# Fitting a minibinder to an AP complex subunit

How does a small helical protein hold on to a surface that is partly oily and partly polar? This site offers hydrocarbon side chains from both strands and helices, with amides and charged groups close by. A binder has to cover the first kind without stranding the second away from water.

The target is an AP complex mu/sigma subunit domain-containing protein from Opisthokonta: MIYCIIGFNTNGENRFYRTYSEIDIEEVKSHFNNKSVSIRYLKNYNAVFHRYANMVIAVCVDKEENLLLVGTIINRLMQTFDLLISNICELNFVYALDRIYEVIDRFIMDGKIIEMEPIKLANALNNE

The starting design is an 81-residue minibinder: MKKEFIKLDVDIVKEFLKKLYKKPKSKSVAKQVKKLIKLAKKIKKVVSKNGDDASFKKLYKILQKILKKAKKLQKEIKKSN

Folding the sequences together gives this model.
């Protein structure tokens, strides 16, 4: 089960988030270590962090979840954002928040990963 | 697919392998190593289709090293049982 997804900049400012279980998102963010990919085994959850330029995506999951799959889902989310927004940077994320939440909600439903192809999803959202 | 996203997949596989090396050698770790090898091979196949680009050649060599280390860990787990 996915507990949350958080988008924040390297200064710690939130850009988007979804919670699917009770979790302290500021506590989660404190575990970011500035690596481009980081996997953290924590007491109450596991977390995967991806940094791309000055943006970070963190996903927190239960201890049973497949962290390799979580890492690839974050990458597919980023690919979908790149297809829809044309250029991944912090400023473009701010202007496209409604699109970002639409993508997240197509990949994750009630804390469960729903498999979607980035090209198919981007095309569907652009044609709406 | 952009090279940046392929590099992120490579970085995911690399970091996950690093964490698996730190875990006690068990049947659960062996299953995760097998899944990692399967994914690394898929990424390597994608990278090889773009094989004339110098940066893709670099990623290919990194994936070869990842696969060598993953297969070594798989053998070490077998010896531990």
């Amino acid at each position: 089960m996915i507990y949350c997804i958080i988008g924040f900049n390297t200064n710690g400012e939130n850009r988007f988030y979804r919670t699917y279980s009770e979790i302290d998102i500021e506590e989660v963010k404190s575990h970011f270590n500035n690596k481009s990919v980081s996997i953290r085994y924590l007491k109450n959850y596991n977390a995967v962090f991806h940094r791309y330029a000055n943006m970070v995506i963190a996903v927190c999951v239960d201890k049973e979840e497949n962290l390799l799959l979580v890492g690839t889902i974050i990458n597919r989310l980023m690919q979908t954002f790149d297809l829809l927004i044309s250029n991944i940077c912090e400023l473009n994320f701010v202007y496209a928040l409604d699109r970002i939440y639409e993508v997240i909600d197509r990949f994750i439903m009630d804390g469960k990963i729903i498999e979607m192809e980035p090209i198919k999803l981007a095309n569907a959202l652009n044609n709406e | 697919m952009k090279k940046e996203f392929i590099k992120l997949d490579v970085d995911i596989v690399k970091e996950f392998l690093k964490k698996l090396y730190k875990k006690p050698k068990s049947k659960s770790v062996a299953k995760q190593v097998k899944k990692l090898i399967k994914l690394a091979k898929k990424i390597k196949k994608v990278v090889s289709k773009n094989g004339d680009d110098a940066s893709f050649k670099k990623l290919y060599k990194i994936l070869q090293k990842i696969l060598k280390k993953a297969k070594k860990l798989q053998k070490e787990i077998k010896k531990s049982n």

All the structures here, and all the changes in binding, come from computation rather than experiment. Each round makes one or more swaps in the template, the best design up to that point. Swaps always refer to binder residues.

## Round 1: F5H, D11E, K35D

What happens with F5H and D11E in the first helix and K35D in the second? The variant ranks better and becomes the template. F5 lay against the target's M78, Q79 and D82, with a backbone hydrogen bond to N75. H5 still covers M78 and Q79, reaches Y52, and adds hydrogen bonds to N75 and D82. E11 stays on the target's V37, and D35, like the lysine before it, only grazes N66 and L68. A polar ring plausibly suits these mixed surroundings, but the swaps share the credit.

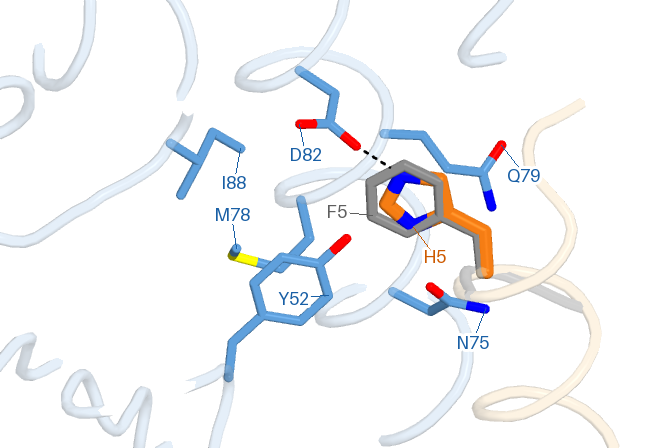
F5H among target residues Y52, N75, M78, Q79 and D82, with the old side chain gray, the new one orange and the target's residues blue. Throughout, dashed lines are the polar contacts of just the one model drawn; the discussion ignores those that don't recur across predictions.

## Round 2: F16Y, K19I

How do F16Y and K19I fare, a turn apart on the first helix? They score below the template. F16 touches the target's I39, L67 and L68, whereas Y16 keeps only the leucines. I19 meets I39 and Y41 just as the lysine did. The added hydroxyl may sit poorly on this oily patch, though either swap could be responsible.

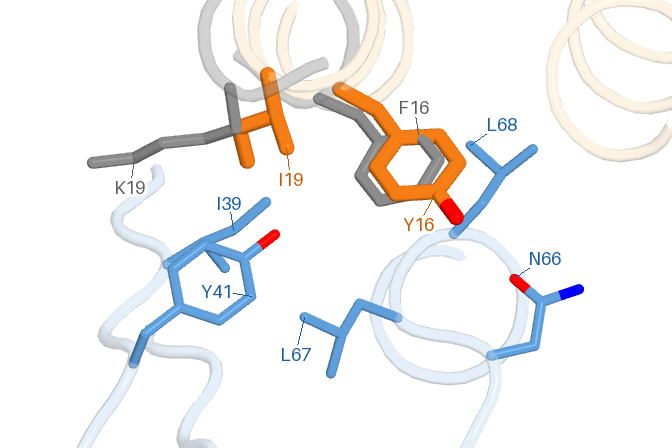
F16Y and K19I near target residues I39, Y41, L67 and L68.

## Round 3: M1Y, F16Y, K23R

What if F16Y comes with the loop swaps M1Y and K23R? The design ranks far worse. In the template, M1 rests on the target's Q79, F16 on the oily patch and K23 on Y41. The variant cannot be placed reliably on the target, so we cannot say which contact gives way.

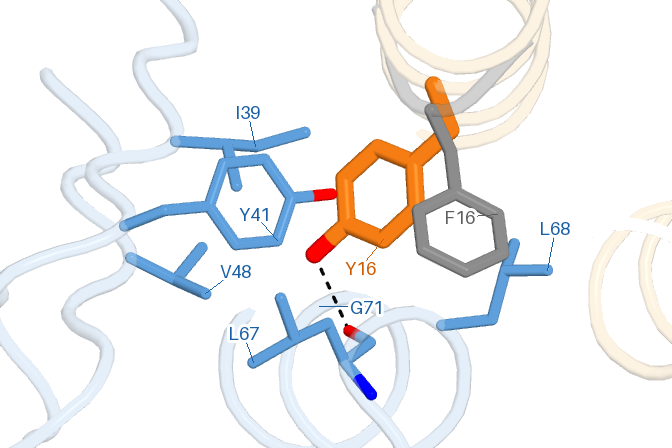
F16Y with target residues I39, Y41, L67 and L68.

## Round 4: I12F

What does I12F do by itself in the first helix? It is predicted to improve binding greatly, and it joins the template. I12 touched the target's V37, H50 and G71; the phenyl ring keeps these and extends to I39 and L68. Glycine has no side chain, so G71 probably leaves a hollow that a broad ring fills well. The gain comes even though the binder's H5 loses its hydrogen bonds to N75.

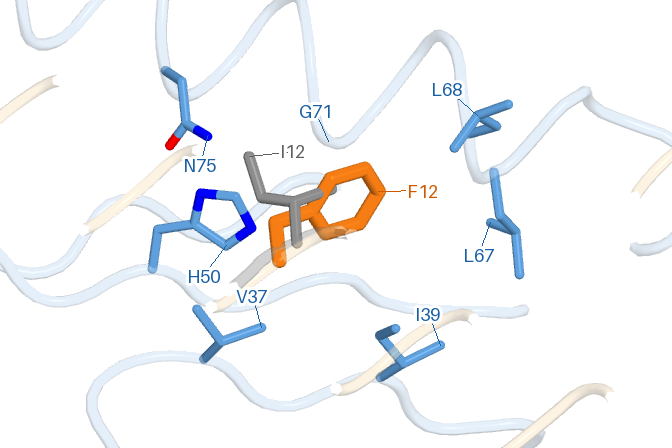
I12F among target residues V37, I39, H50, L68 and G71.

## Round 5: F12M, K19R, L36M

Now take F12M and K19R in the first helix, with L36M in the second: what follows? The combination scores far below the template. M12 gives up the target's I39 and L68, retreating to the footprint of the earlier isoleucine. R19 keeps Y41 but also lets go of I39, while M36 settles on L68, which leucine only brushed. Uncovering I39 is a likely cost, although no swap is isolated.

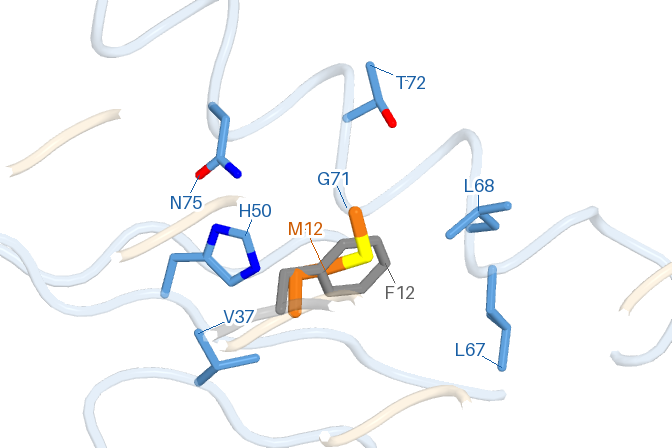
F12M with target residues V37, H50, L68 and G71.

## Round 6: K23H

How does K23H fare in the loop after the first helix? It ranks worse. K23 lies against the target's Y41, but H23 finds no lasting partner, perhaps because it lacks lysine's reach. New contacts from the binder's second helix to the target's P118 and I119 do not make up the difference.

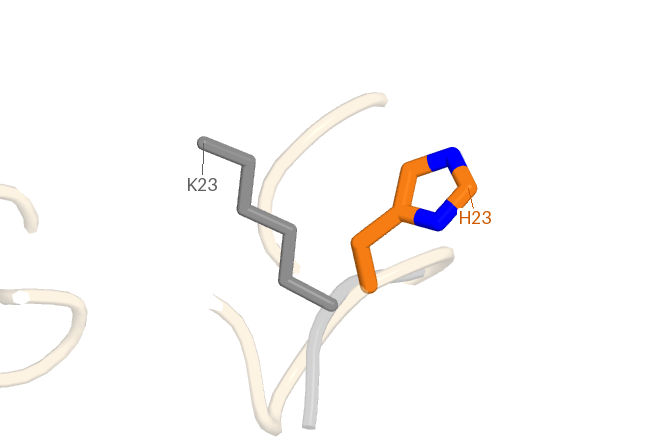
K23H, with the old binder laid onto the new pose and no target residue close enough to be drawn.

## Round 7: F12Y, E15N

What about F12Y and E15N, both in the first helix? The pair is predicted to be very damaging. Y12 keeps the phenylalanine's contacts, adds the target's V48 and hydrogen-bonds to the backbone of L67. N15 hardly reaches V37, against which the longer glutamate rested. That small loss does not readily explain so large a drop.

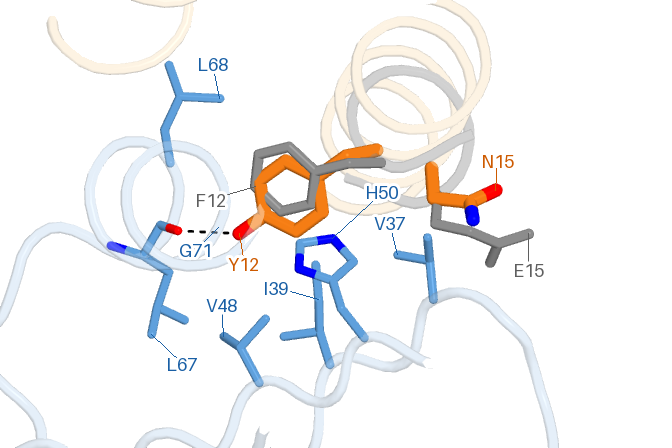
F12Y and E15N near target residues V37, I39, V48, H50 and L67.

## Round 8: H5N

And H5N alone, early in the first helix? It scores below the template. H5 spreads over the target's Y52, M78, Q79 and D82 and hydrogen-bonds to D82. N5 keeps only Q79 and gains a backbone hydrogen bond to N75. Polarity alone seems insufficient here, since the small amide cannot cover what the ring covers.

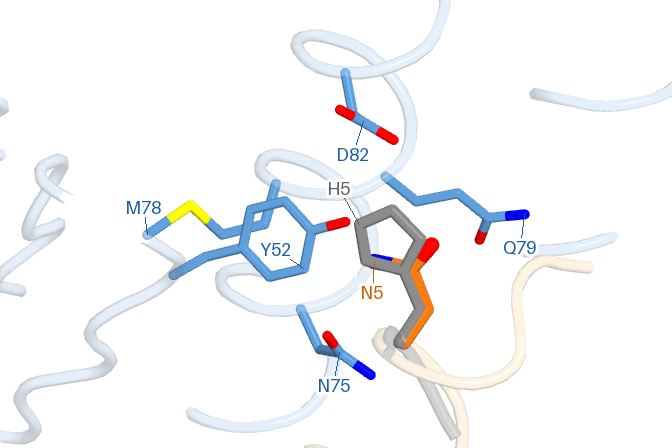
H5N with target residues Y52, N75, M78, Q79 and D82.

## Round 9: F16V

What does F16V do, further along the same helix? It is predicted to impair binding. Of the target's I39, L67 and L68, valine reaches only L68. Elsewhere, the binder's K19 comes off I39 and its D9 loses a salt bridge to R76. Valine is suitably oily but probably too short to span the patch.

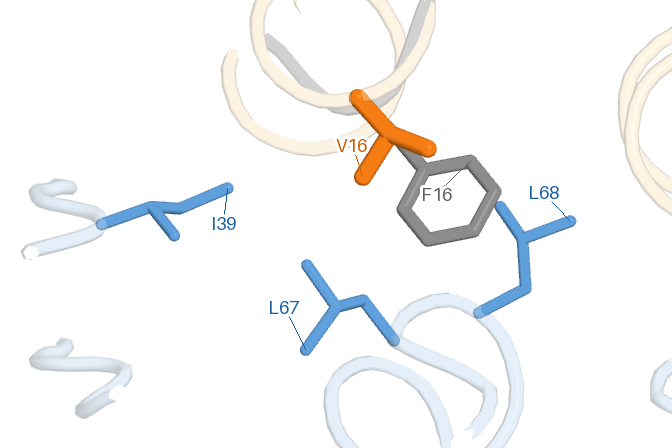
F16V near target residues I39, L67 and L68, with the old binder laid onto the new pose.

## Round 10: L8Y, D9A, F16N

What do L8Y, D9A and F16N do together in the first helix? They rank far worse. The template's L8 leans on the target's N75, D9 bonds to N75 and R76, and F16 covers the oily patch. The swaps add bulk, remove a charge and put an amide where hydrocarbon was. Any of these could matter, and no dependable bound structure emerges to separate them.

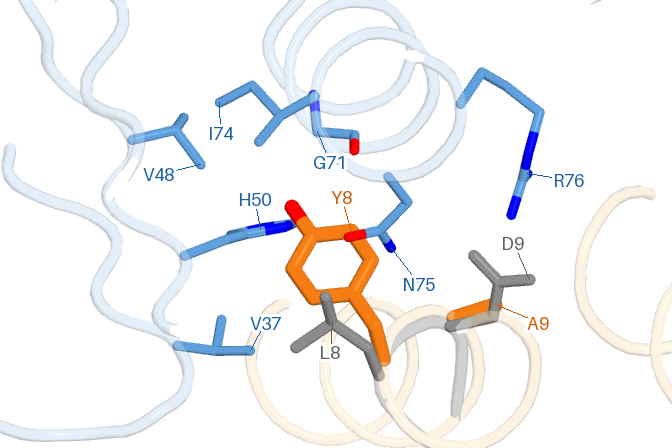
L8Y and D9A near target residues V37, H50, N75 and R76, with the variant laid onto the earlier design's pose.

## Round 11: L8N, D35F

How about L8N in the first helix and D35F in the second? The result falls far below the template. L8 had rested against the target's N75, while D35 only skimmed L68. The variant's position on the target is too uncertain to read new contacts, so blame stays unassigned.

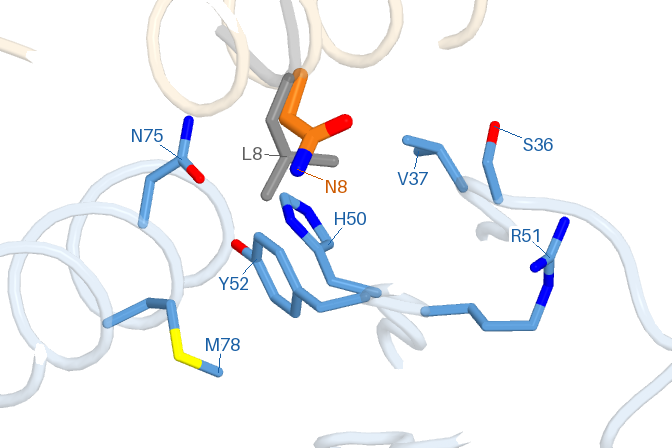
L8N with target residues S36, V37, H50 and N75.

## Round 12: D9Q, F16L

Where do D9Q and F16L leave the first helix? They are predicted to be advantageous, and both enter the template. Q9 still touches the target's N75 but gives up aspartate's hydrogen bond there and its salt bridge to R76. L16 covers I39, L67 and L68 as phenylalanine did, which suggests that this patch needs hydrophobic reach rather than a ring. The binder's F12 now also meets V48, and its E11 bonds to S36. Neither swap can claim the gain alone.

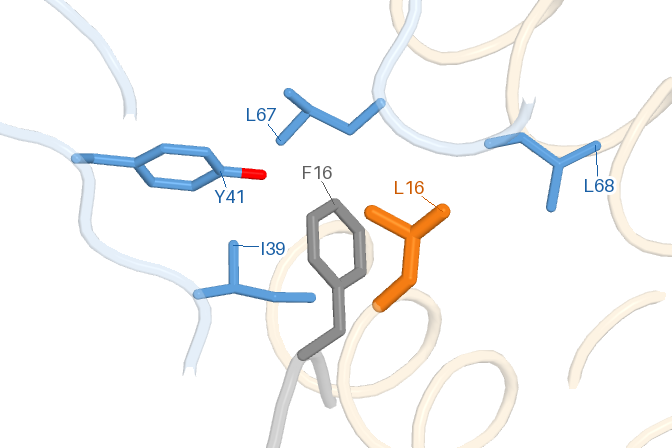
F16L with target residues I39, Y41, L67 and L68.

## Round 13: K2E, H5N, F12Y

What comes of K2E in the opening loop, with H5N and F12Y in the first helix? The variant ranks far worse, and its placement is unreliable. In the template, K2 forms a salt bridge with the target's D82, H5 hydrogen-bonds to it, and F12 fills the hollow by G71. Glutamate could repel D82, and H5N has already lowered the ranking alone, so the tyrosine need not be at fault.

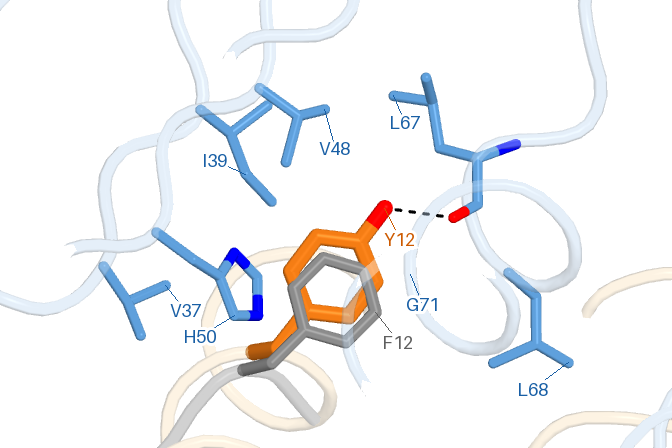
F12Y among target residues V37, I39, V48, H50, L67 and G71.

## Round 14: E11R, F12Y

Suppose F12Y is paired with its neighbor E11R: what then? This design scores above the template and replaces it. R11, like the glutamate, rests on the target's V37 and hydrogen-bonds to S36. Y12 loses L68 but keeps the ring's other contacts and bonds to the backbone of L67, giving its hydroxyl a partner. The binder's E15 shifts from V37 to I39, and its K42 bonds to N123. Y12 also made its backbone bond in round 7, so its value may depend on the accompanying residues.

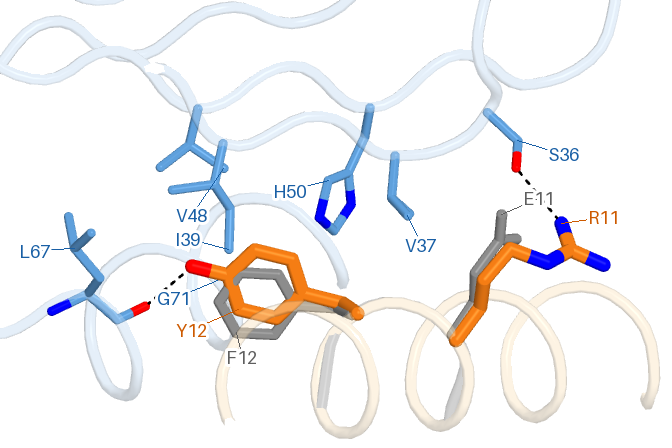
F12Y and E11R with target residues S36, V37, H50, L67 and G71.

## Round 15: L8V

What does L8V do alone in the first helix? It is predicted to impair binding severely. L8 by now lies on the target's S36 and V37; valine leaves both and touches H50. In the second helix, the binder's Q32 loses its hold on N66 and L67, and its D35 stops bonding to N66. Leucine's shape may help seat the whole binder, which would fit the poor showing of the variants carrying tyrosine or asparagine here.

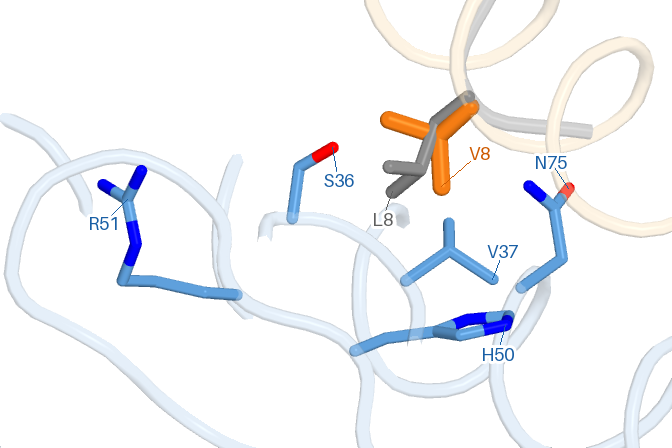
L8V near target residues S36, V37 and H50.

## Round 16: H5F, Y12F

What if H5F and Y12F return both first-helix positions to phenylalanine? The design ranks worse. F5 covers the same target residues as histidine but cannot hydrogen-bond to D82. F12 regains L68 and loses the bond to the backbone of L67. With coverage largely preserved, the missing hydrogen bonds are a plausible cause, though we cannot divide the loss between them.

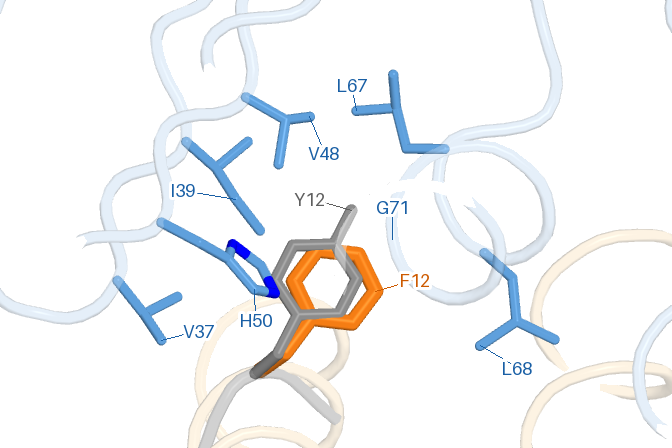
Y12F among target residues V37, I39, V48, H50, L67 and L68.

## Round 17: M1V, Y12N, L39Y

How does the binder take M1V at its tip, Y12N in the first helix and L39Y in the second? It scores far below the template, with no trustworthy bound arrangement. M1 had touched the target's Q79, L39 had touched L68, and Y12 had filled the hollow. Losing that ring is a natural suspect, but the other swaps may contribute.

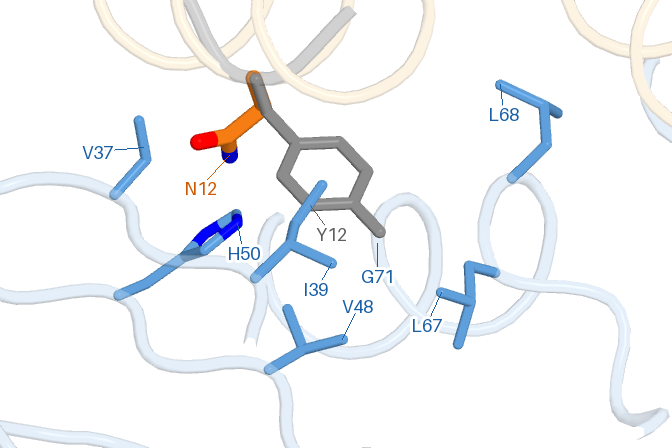
Y12N near target residues V37, I39, H50, L67 and G71, with the variant laid onto the earlier design's pose.

## What this target wants

The best design is the one from round 14. It ranks far better than the start and has a confidently predicted interface, carrying F5H, D9Q, D11R, I12Y, F16L and K35D.

Its sequence is: MKKEHIKLQVRYVKELLKKLYKKPKSKSVAKQVKDLIKLAKKIKKVVSKNGDDASFKKLYKILQKILKKAKKLQKEIKKSN

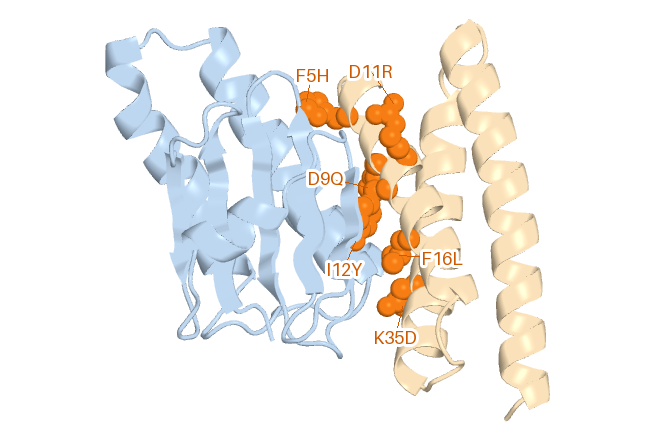
The whole final complex, with the target pale blue, the binder pale orange and the side chains that differ from the start as orange spheres.

The predictions favor a first helix centered on an aromatic ring at binder position 12, filling the space among the target's V37, I39, H50 and G71. Phenylalanine has the clearest support, and tyrosine, which bonds to the backbone of L67, does well alongside R11. They also favor leucine at 8 and a hydrophobe at 16, such as leucine, long enough to span the target's I39, L67 and L68.

Toward the edges, the preferred designs have histidine at 5 and lysine at 2 facing the target's D82, and lysines at 19 and 23 reaching its Y41. The binder's second helix adds L36 and L39 against the target's L68, with polar bonds to N66, E117 and N123, although no swap isolates their worth.

On the computed evidence, avoid valine at 8 or 16, asparagine at 5 and histidine at 23. Giving up the ring at 12, putting a polar group at 16 or placing a negative charge at 2 also looks risky, though each appears only in combination with other swaps.